# Helical minibinder variants against a YugN family protein

The site on this YugN family protein from Bacillaceae poses a mixed chemical problem. Tryptophans and tyrosines lie among acidic and basic side chains, across strands and loops, so a binder has to cover aromatic surface without stranding nearby charges.

Target sequence: MKIEGTNLEGKQLTLIDLDHVMEQLGFVRWAWDYKRATYDYKFEDHKSGHTFYLRVPAVCLKGEIQDEPNESVLELAEPYIGRHLHPHGFDYEFKFPSTILDNAKRKLDSLERQINHLVEA

Starting binder: QPYKRYKFSRAVMDEHQRKTDALEAELAEIGKSMSPEEYEKLYFESLDQFMHQNMKAMKAEAAANQ

In silico complex, binder last:
């Protein structure tokens, strides 16, 4: 499920800055190649036993993504949330609990504020 | 399962890149006859899923070799 209204789409920053901000907020750069990355934040709903991931995608505009953060420039794309399926896969059509969606939006608001502070400084 | 940052060899990453590039090129070709909305859905469902699945497999293989 795509999460609209976050104002993250189109923001540009270096991999050094992005990895730093994401790590501070508890995101992990999970899936990546030289051209793109996805940052994951895990939500565990102990009431239902479901695991959800908030995913923030980024596309490399300049340079090359590497394991070590570098001066490559990434552009954020629209965030989305999915339910983890065992043994593999994600359900993006799930009817997500409002508490999970609200928590995801708060996390994304924190991310936007941190990025804006970096750009404005 | 806690997240672990894995270091992959250049050869492993080059193969991963080759696969994602090949899929992206195929999706772009298929997408030429689609609306922007249809293409966005195709791209999302195909490339995102492949990248996460292939990265999971790469991490599993790296863990087995430690």
């Amino acid at each position: 499920m795509k999460i609209e209204g976050t104002n993250l789409e189109g923001k540009q920053l270096t991999l050094i800055d992005l990895d730093h901000v994401m790590e501070q907020l508890g995101f992990v750069r999970w899936a990546w190649d030289y051209k793109r990355a996805t940052y994951d934040y895990k939500f565990e709903d102990h009431k239902s036993g479901h695991t959800f991931y908030l995913r923030v995608p980024a596309v490399c505009l300049k340079g090359e993504i590497q394991d070590e953060p570098n001066e490559s420039v990434l552009e954020l794309a629209e965030p989305y949330i999915g339910r983890h399926l065992h043994p593999h896969g994600f359900d993006y059509e799930f009817k997500f609990p409002s508490t999970i969606l609200d928590n995801a939006k708060r996390k994304l608001d924190s991310l936007e504020r941190q990025i804006n502070h970096l750009v404005e400084a | 399962q806690p997240y672990k940052r894995y270091k992959f060899s250049r050869a492993v990453m080059d193969e991963h890149q080759r696969k994602t590039d090949a899929l992206e090129a195929e999706l772009a070709e298929i997408g030429k006859s689609m609306s922007p909305e249809e293409y966005e859905k195709l791209y999302f469902e195909s490339l995102d899923q492949f990248m996460h699945q292939n990265m999971k497999a790469m991490k599993a293989e790296a863990a087995a070799n430690q």

The 66-residue binder has an N-terminal loop and two helices. Helix 1 runs past target residues W32 to R36, and helix 2 reaches target W30, R55, Y80 and Y92. All structures here are models, so every effect on binding is a prediction rather than a measurement. Each variant is built on, and compared with, the best design so far, called the parent. Swaps always refer to binder residues.

## M51→L and K56→A

With M51→L and K56→A in helix 2, the variant is predicted to bind better and becomes the parent. Leucine keeps methionine's contacts with target A31, W32, D33 and R36. K56 only grazed target W30, whereas alanine rests against it, and binder M55 now joins in. Closer nonpolar packing around that indole is a plausible cause, though neither swap is tested alone.

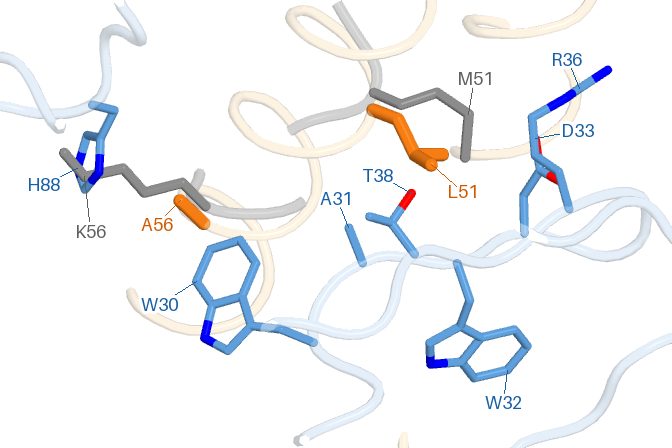
M51→L and K56→A near target W30, A31, W32, D33 and R36, with old side chains gray, new ones orange and target residues blue. Only one of the repeated predictions is pictured each time, with dashes for its possible hydrogen bonds; the text counts only contacts that most of the models share.

## K7→N and I30→K

K7→N and I30→K leave predicted binding essentially unchanged, and the parent stays. In the loop, position 7 trades a salt bridge with target E68 for a backbone hydrogen bond to target D67, perhaps an even exchange. Position 30, in helix 1, has no lasting target contact either way.

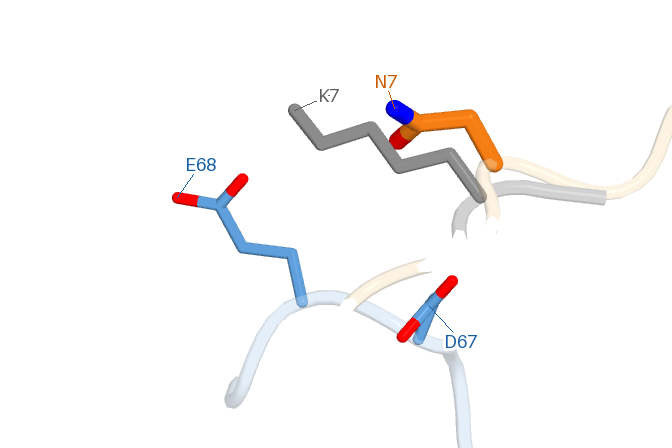
K7→N beside target D67 and E68.

## P2→K and D48→Y

The variant with P2→K and D48→Y is expected to bind about as well as the parent, which is retained. In helix 2, D48 hydrogen-bonds to target T38, Y80 and Y92 and pairs with target R55. Tyrosine instead lies against target R36, T38 and P57, so packing may compensate for the lost polar network. Position 2 loses only a faint touch on target E23.

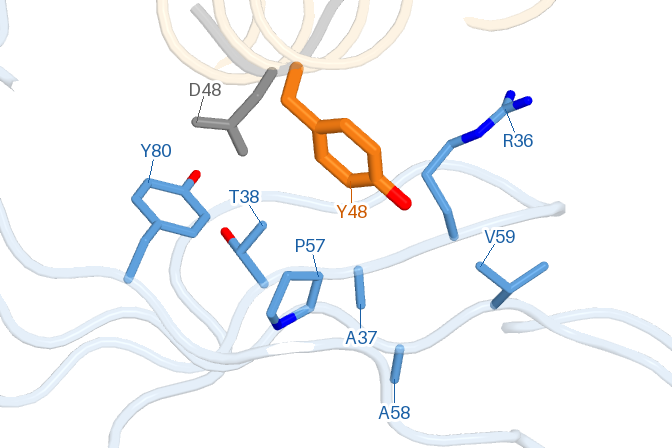
D48→Y among target R36, T38, P57 and Y80.

## E24→K and E45→D

Predicted binding is reduced by E24→K with E45→D, and both are dropped. E24 in helix 1 forms a salt bridge with target R36, while lysine merely brushes target K35 and brings positive charge to an already basic patch. In helix 2, the shorter aspartate hardly reaches target Y92, which E45 lay against. Either loss could matter.

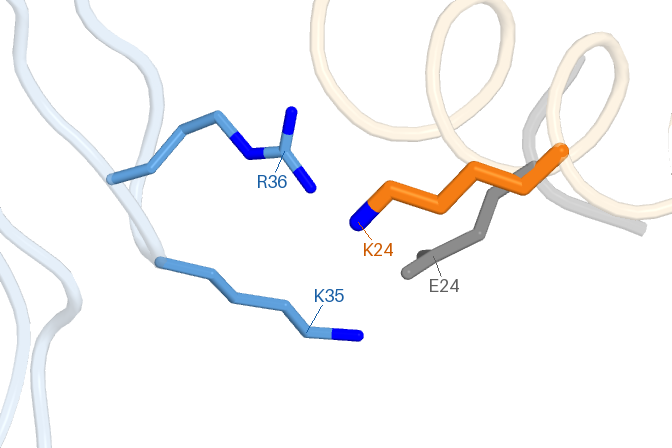
E24→K near target K35 and R36.

## R5→Y and K59→V

R5→Y with K59→V gives what is expected to be a weaker binder, so the parent stands. Position 5 has no stable contact in either model. K59 in helix 2, however, lies along target W30 and hydrogen-bonds to its backbone, and valine does neither. Binder M55 and A56 also lose W30, suggesting that this end of the helix loosens.

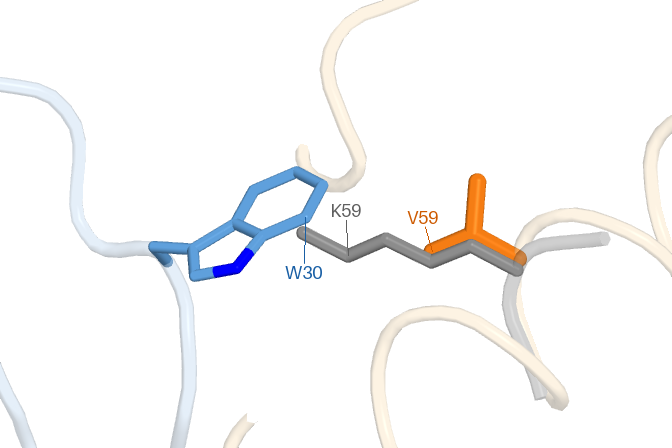
K59→V beside target W30.

## K41→R and D48→Q

After K41→R and D48→Q in helix 2, predicted binding is about the same, and neither is kept. Position 41 loses its salt bridge to target E93. Glutamine at 48 preserves hydrogen bonds to target T38 and Y80 but gives up target R55 and Y92. A negative charge at 48 therefore seems dispensable.

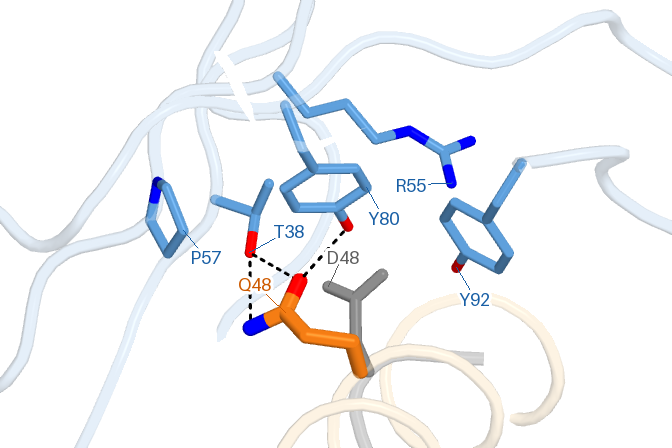
D48→Q among target T38, R55, Y80 and Y92.

## Q1→N and K7→N

The loop swaps Q1→N and K7→N are predicted to improve binding, and both carry forward. Position 1 loses a marginal contact with target E23. N7 again makes a backbone hydrogen bond to target D67, and this time binder R5 takes over the salt bridge to target E68 while lying against D67 and P69. That rearrangement may help, but K7→N brought no gain alongside I30→K, so it cannot take sole credit.

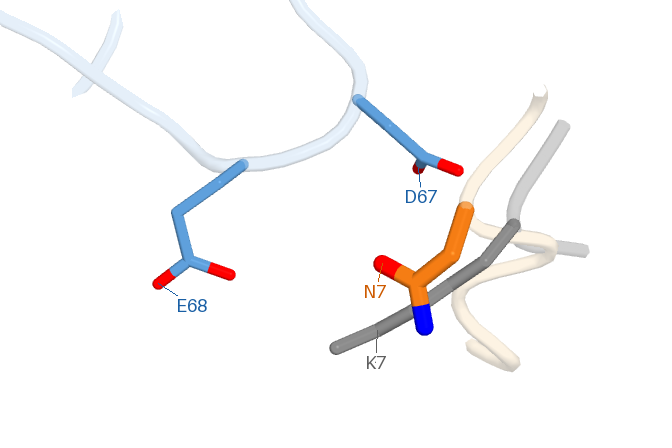
K7→N next to target D67 and E68.

## Y6→H and K59→E

Carrying Y6→H and K59→E, the variant is predicted to bind worse and is set aside. Histidine loses the backbone hydrogen bond from Y6 to target D67, and binder R5 lets go of target D67 and E68. Glutamate only skims target W30 and cannot donate lysine's hydrogen bond. Both the loop and helix 2 appear less well anchored.

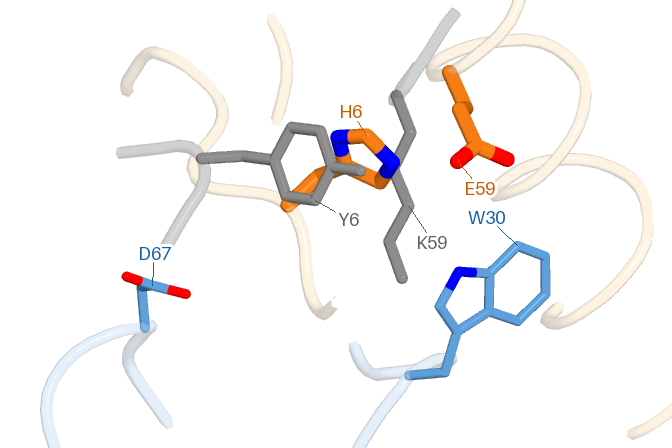
Y6→H and K59→E with target D67 and W30.

## T20→I, Y43→R and Q53→G

T20→I, Y43→R and Q53→G together are expected to make a stronger binder, which becomes the parent. In helix 1, isoleucine replaces a hydrogen bond to target D33 with nonpolar contact against the same residue. In helix 2, position 43, previously out of contact, puts a like charge near target R36, and glycine loses a faint touch on target H88. Isoleucine's packing may help, but the contacts do not clearly explain the gain.

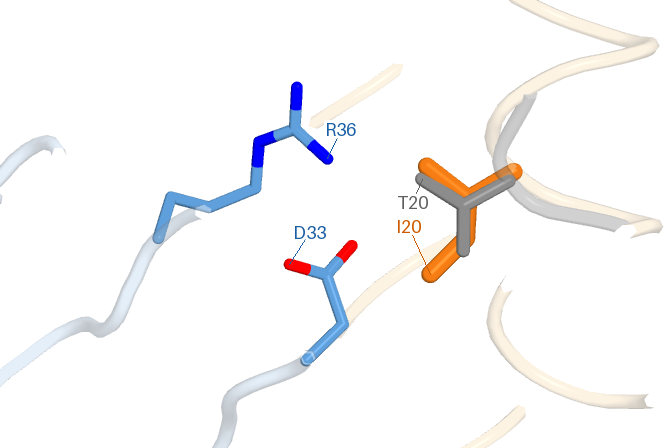
T20→I near target D33 and R36.

## R10→H and H52→E

With R10→H and H52→E, predicted binding is sharply reduced, and the parent remains. R10 in helix 1 hydrogen-bonds to target Y34 and pairs with target E64, while histidine scarcely reaches Y34. H52 in helix 2 nestles among target W30, A31, T38 and R55. Glutamate gains a salt bridge to R55 and a hydrogen bond to W30, but loses that fit and approaches target D40. Repulsion there may add to the cost of losing R10.

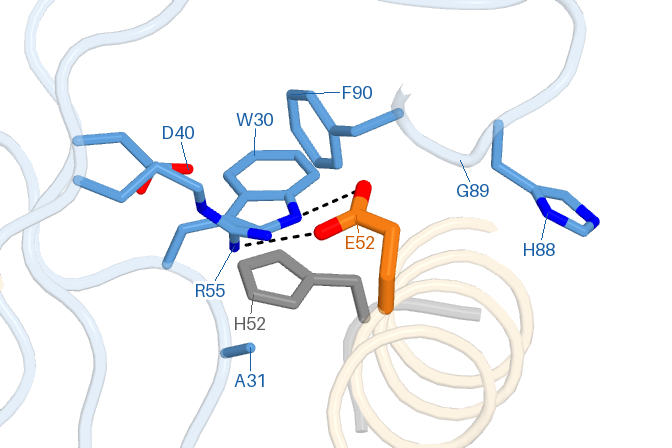
H52→E among target W30, A31, D40, R55 and F90.

## N7→R, H16→Y and K59→E

The combination of N7→R, H16→Y and K59→E is predicted to bind far worse and is discarded. Arginine forms salt bridges with target D67 and E68 in place of N7's backbone bond. Y16 in helix 1 still touches target D33 and E59 still touches target W30, but the hydrogen bonds to the target backbone at W32 and W30 are gone. The new charge pairs apparently cannot make up for these losses.

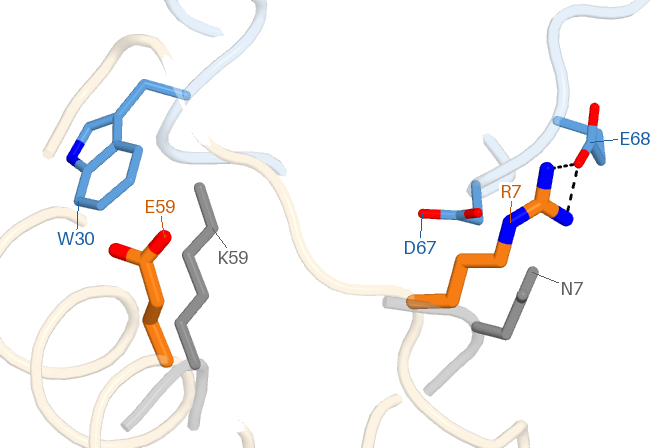
N7→R and K59→E with target D67, E68 and W30.

## Q17→E, F44→Q and Q49→N

A much weaker binder is expected from Q17→E, F44→Q and Q49→N, so none is kept. Q17 in helix 1 hydrogen-bonds to target D33 and the backbone of Y34. Glutamate gains salt bridges with target K35 and R36, but loses both bonds and sets acid against acid at D33. In helix 2, F44's packing against target K2, Y80 and Y92 largely disappears, as does Q49's against Y92. The damage is probably shared.

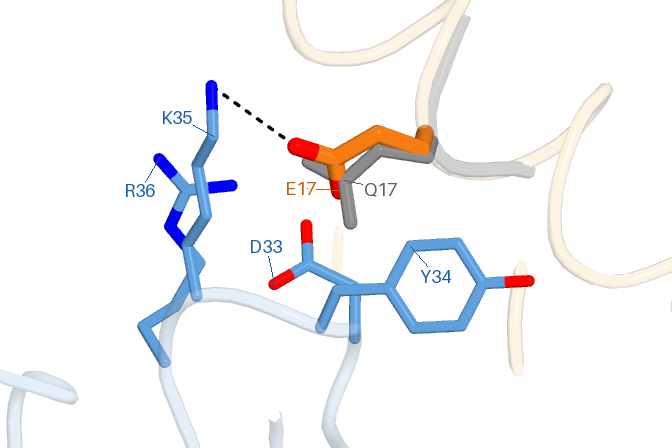
Q17→E beside target D33, Y34, K35 and R36.

## M13→L and I20→M

M13→L and I20→M in helix 1 make no real difference to predicted binding, leaving the parent in place. Leucine covers target W32 and Y34 as methionine did, and M20 touches target R36 as well as D33. Both positions seem to tolerate a similar hydrophobic side chain.

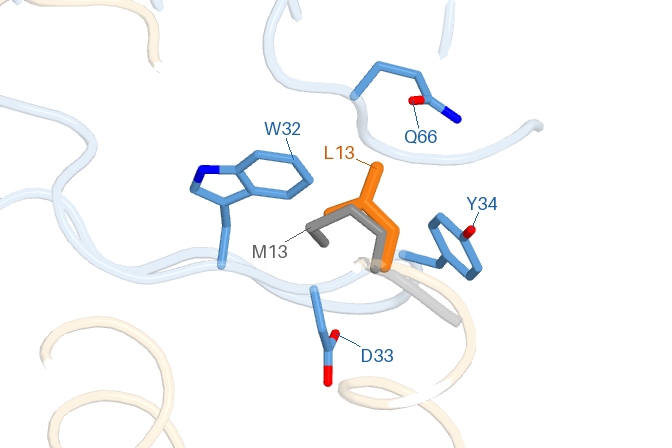
M13→L against target W32 and Y34.

## R5→Y, E45→L and A56→F

This variant, with R5→Y, E45→L and A56→F, is predicted to bind worse and goes no further. Tyrosine still lies along target D67, E68 and P69 but cannot form the salt bridge to E68, and binder Y3 loses target E23, F27 and V28. Leucine keeps contact with target Y92. Phenylalanine hardly meets target W30, perhaps because it is too bulky for alanine's place.

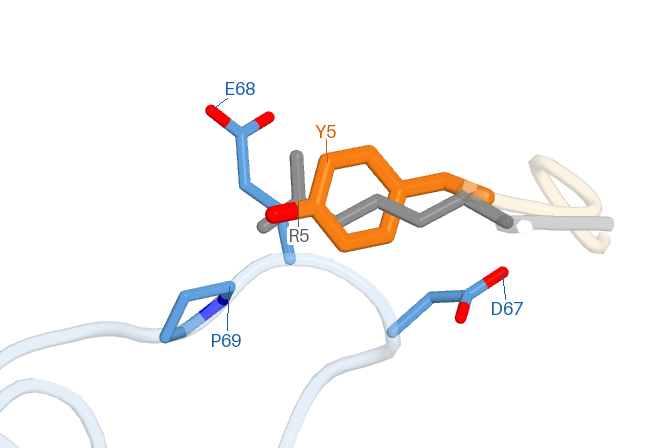
R5→Y along target D67, E68 and P69.

## M13→Q and K59→E

Predicted binding falls steeply with M13→Q and K59→E, and the parent is kept. Glutamine still contacts target W32 and Y34, but its polar amide probably suits those rings less well than methionine does. E59 again lacks the hydrogen bond to the backbone of target W30, and binder Y3 and R5 lose contacts too.

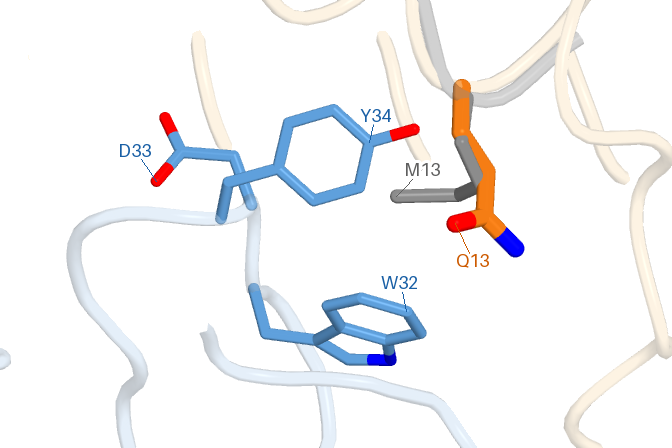
M13→Q near target W32, D33 and Y34.

## R5→Q, M13→T and D14→S

R5→Q, M13→T and D14→S are expected to give a far weaker binder and are not adopted. The model finds no reliable placement, so the new contacts are unknown. In the parent, these positions supply the salt bridge to target E68, cover for target W32 and Y34, and a hydrogen bond to Y34. Disturbing them together may remove too much support.

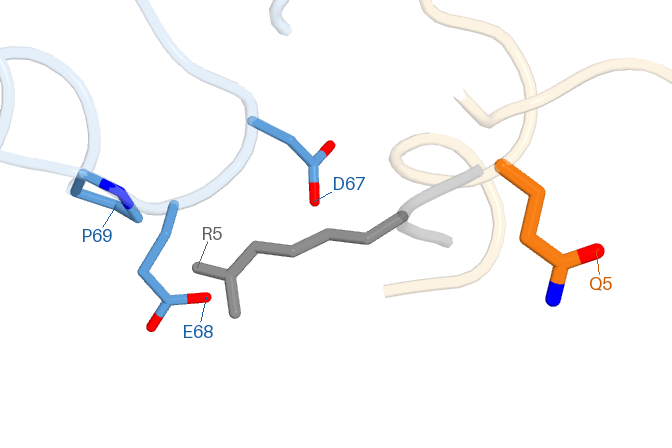
R5→Q with target D67, E68 and P69.

## I20→K and K59→M

The pair I20→K and K59→M is predicted to bind much worse, and the parent holds. Lysine gains a salt bridge to target D33, though it also lies against the positive target R36. Methionine keeps contact with target W30 but has no amine to bond with its backbone. As with valine and glutamate at 59, that missing bond is a likely contributor.

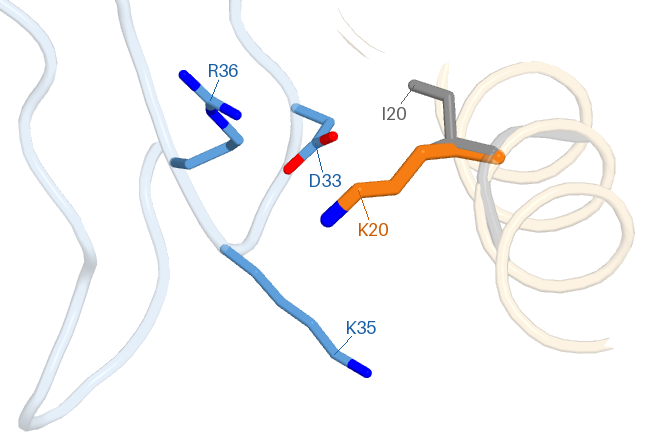
I20→K among target D33, K35 and R36.

## R10→Y, M13→Y and E45→L

R10→Y, M13→Y and E45→L greatly reduce predicted binding, and all are dropped. Y10 still touches target Y34 and finds a hydrogen bond to target Q66, but loses the bond to Y34 and the salt bridge to target E64. Y13 contacts target W32 and Y34, while L45 only grazes target Y92. Binder Q17 also loses its bond to target D33, hinting that the added rings displace helix 1.

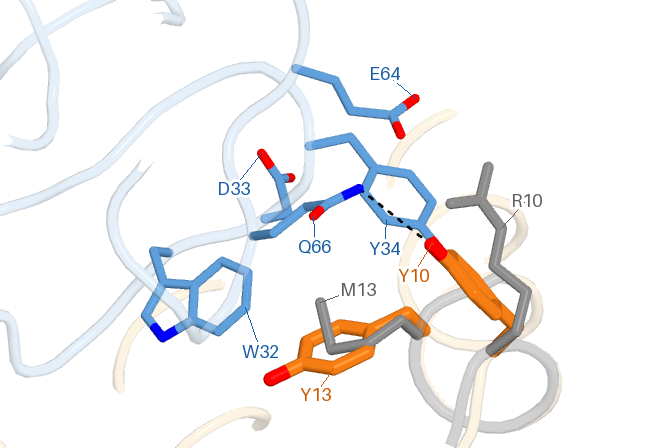
R10→Y and M13→Y near target W32, Y34, E64 and Q66.

## N7→S and D48→E

With N7→S and D48→E, a weaker binder is expected, so the parent is unchanged. Glutamate reproduces aspartate's contacts with target R55, Y80 and Y92. Serine loses the backbone bond to target D67, and binder Y3 and R5 lose contacts as well. This points toward the loop, without isolating it.

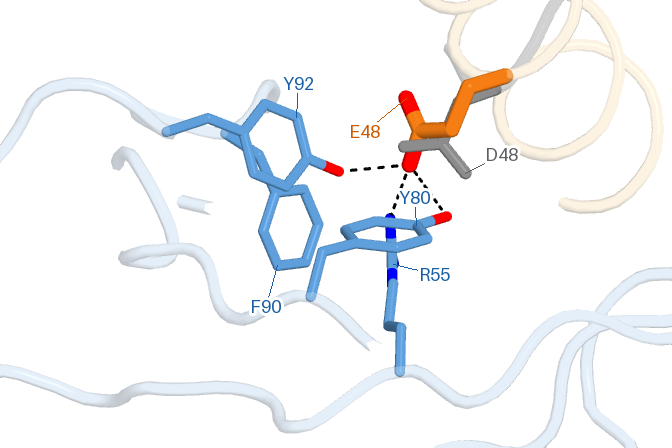
D48→E among target R55, Y80 and Y92.

## The final design and what the target wants

The best design carries Q1→N, K7→N, T20→I, Y43→R, M51→L, Q53→G and K56→A. It is predicted to bind far better than the start, with a confidently modeled interface.

Final binder: NPYKRYNFSRAVMDEHQRKIDALEAELAEIGKSMSPEEYEKLRFESLDQFLHGNMAAMKAEAAANQ

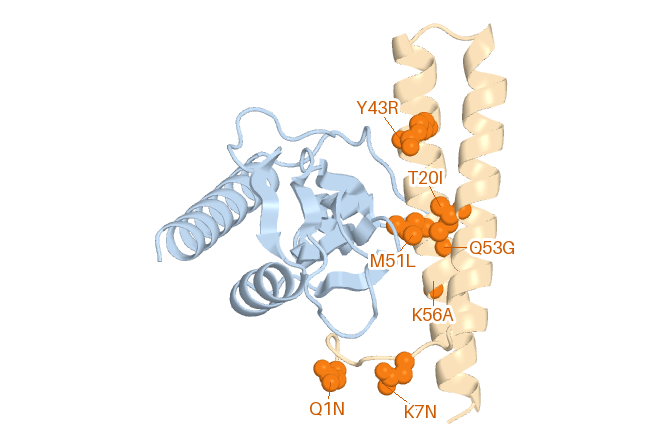
The final complex, with the target pale blue, the binder pale orange and side chains that differ from the start as orange spheres.

The predictions favor nonpolar cover for target W30 to Y34: binder methionine or leucine at 13, isoleucine or methionine at 20, L51, M55 and a small A56. Around this they favor hydrogen bonds from binder H16, Q17 and K59 to the target backbone, and H52 fitted beside target R55. Every variant replacing K59 is predicted to bind worse, although always in company with other swaps.

At the edges, the models favor binder R5 and R10 facing target E68 and E64, binder E24 facing target R36, and the backbone of binder Y6 and N7 holding target D67. Binder F44 and E45 lie against target Y92. Position 48 is more forgiving, with tyrosine or glutamine tolerated in place of aspartate.

The predictions argue against acids at binder 17, 52 or 59, lysine at 20 or 24, and polar or bulky residues at 13, though these lessons all come from combined swaps. Above all, they discourage buying a new salt bridge at the cost of a snug fit or a hydrogen bond to the target backbone.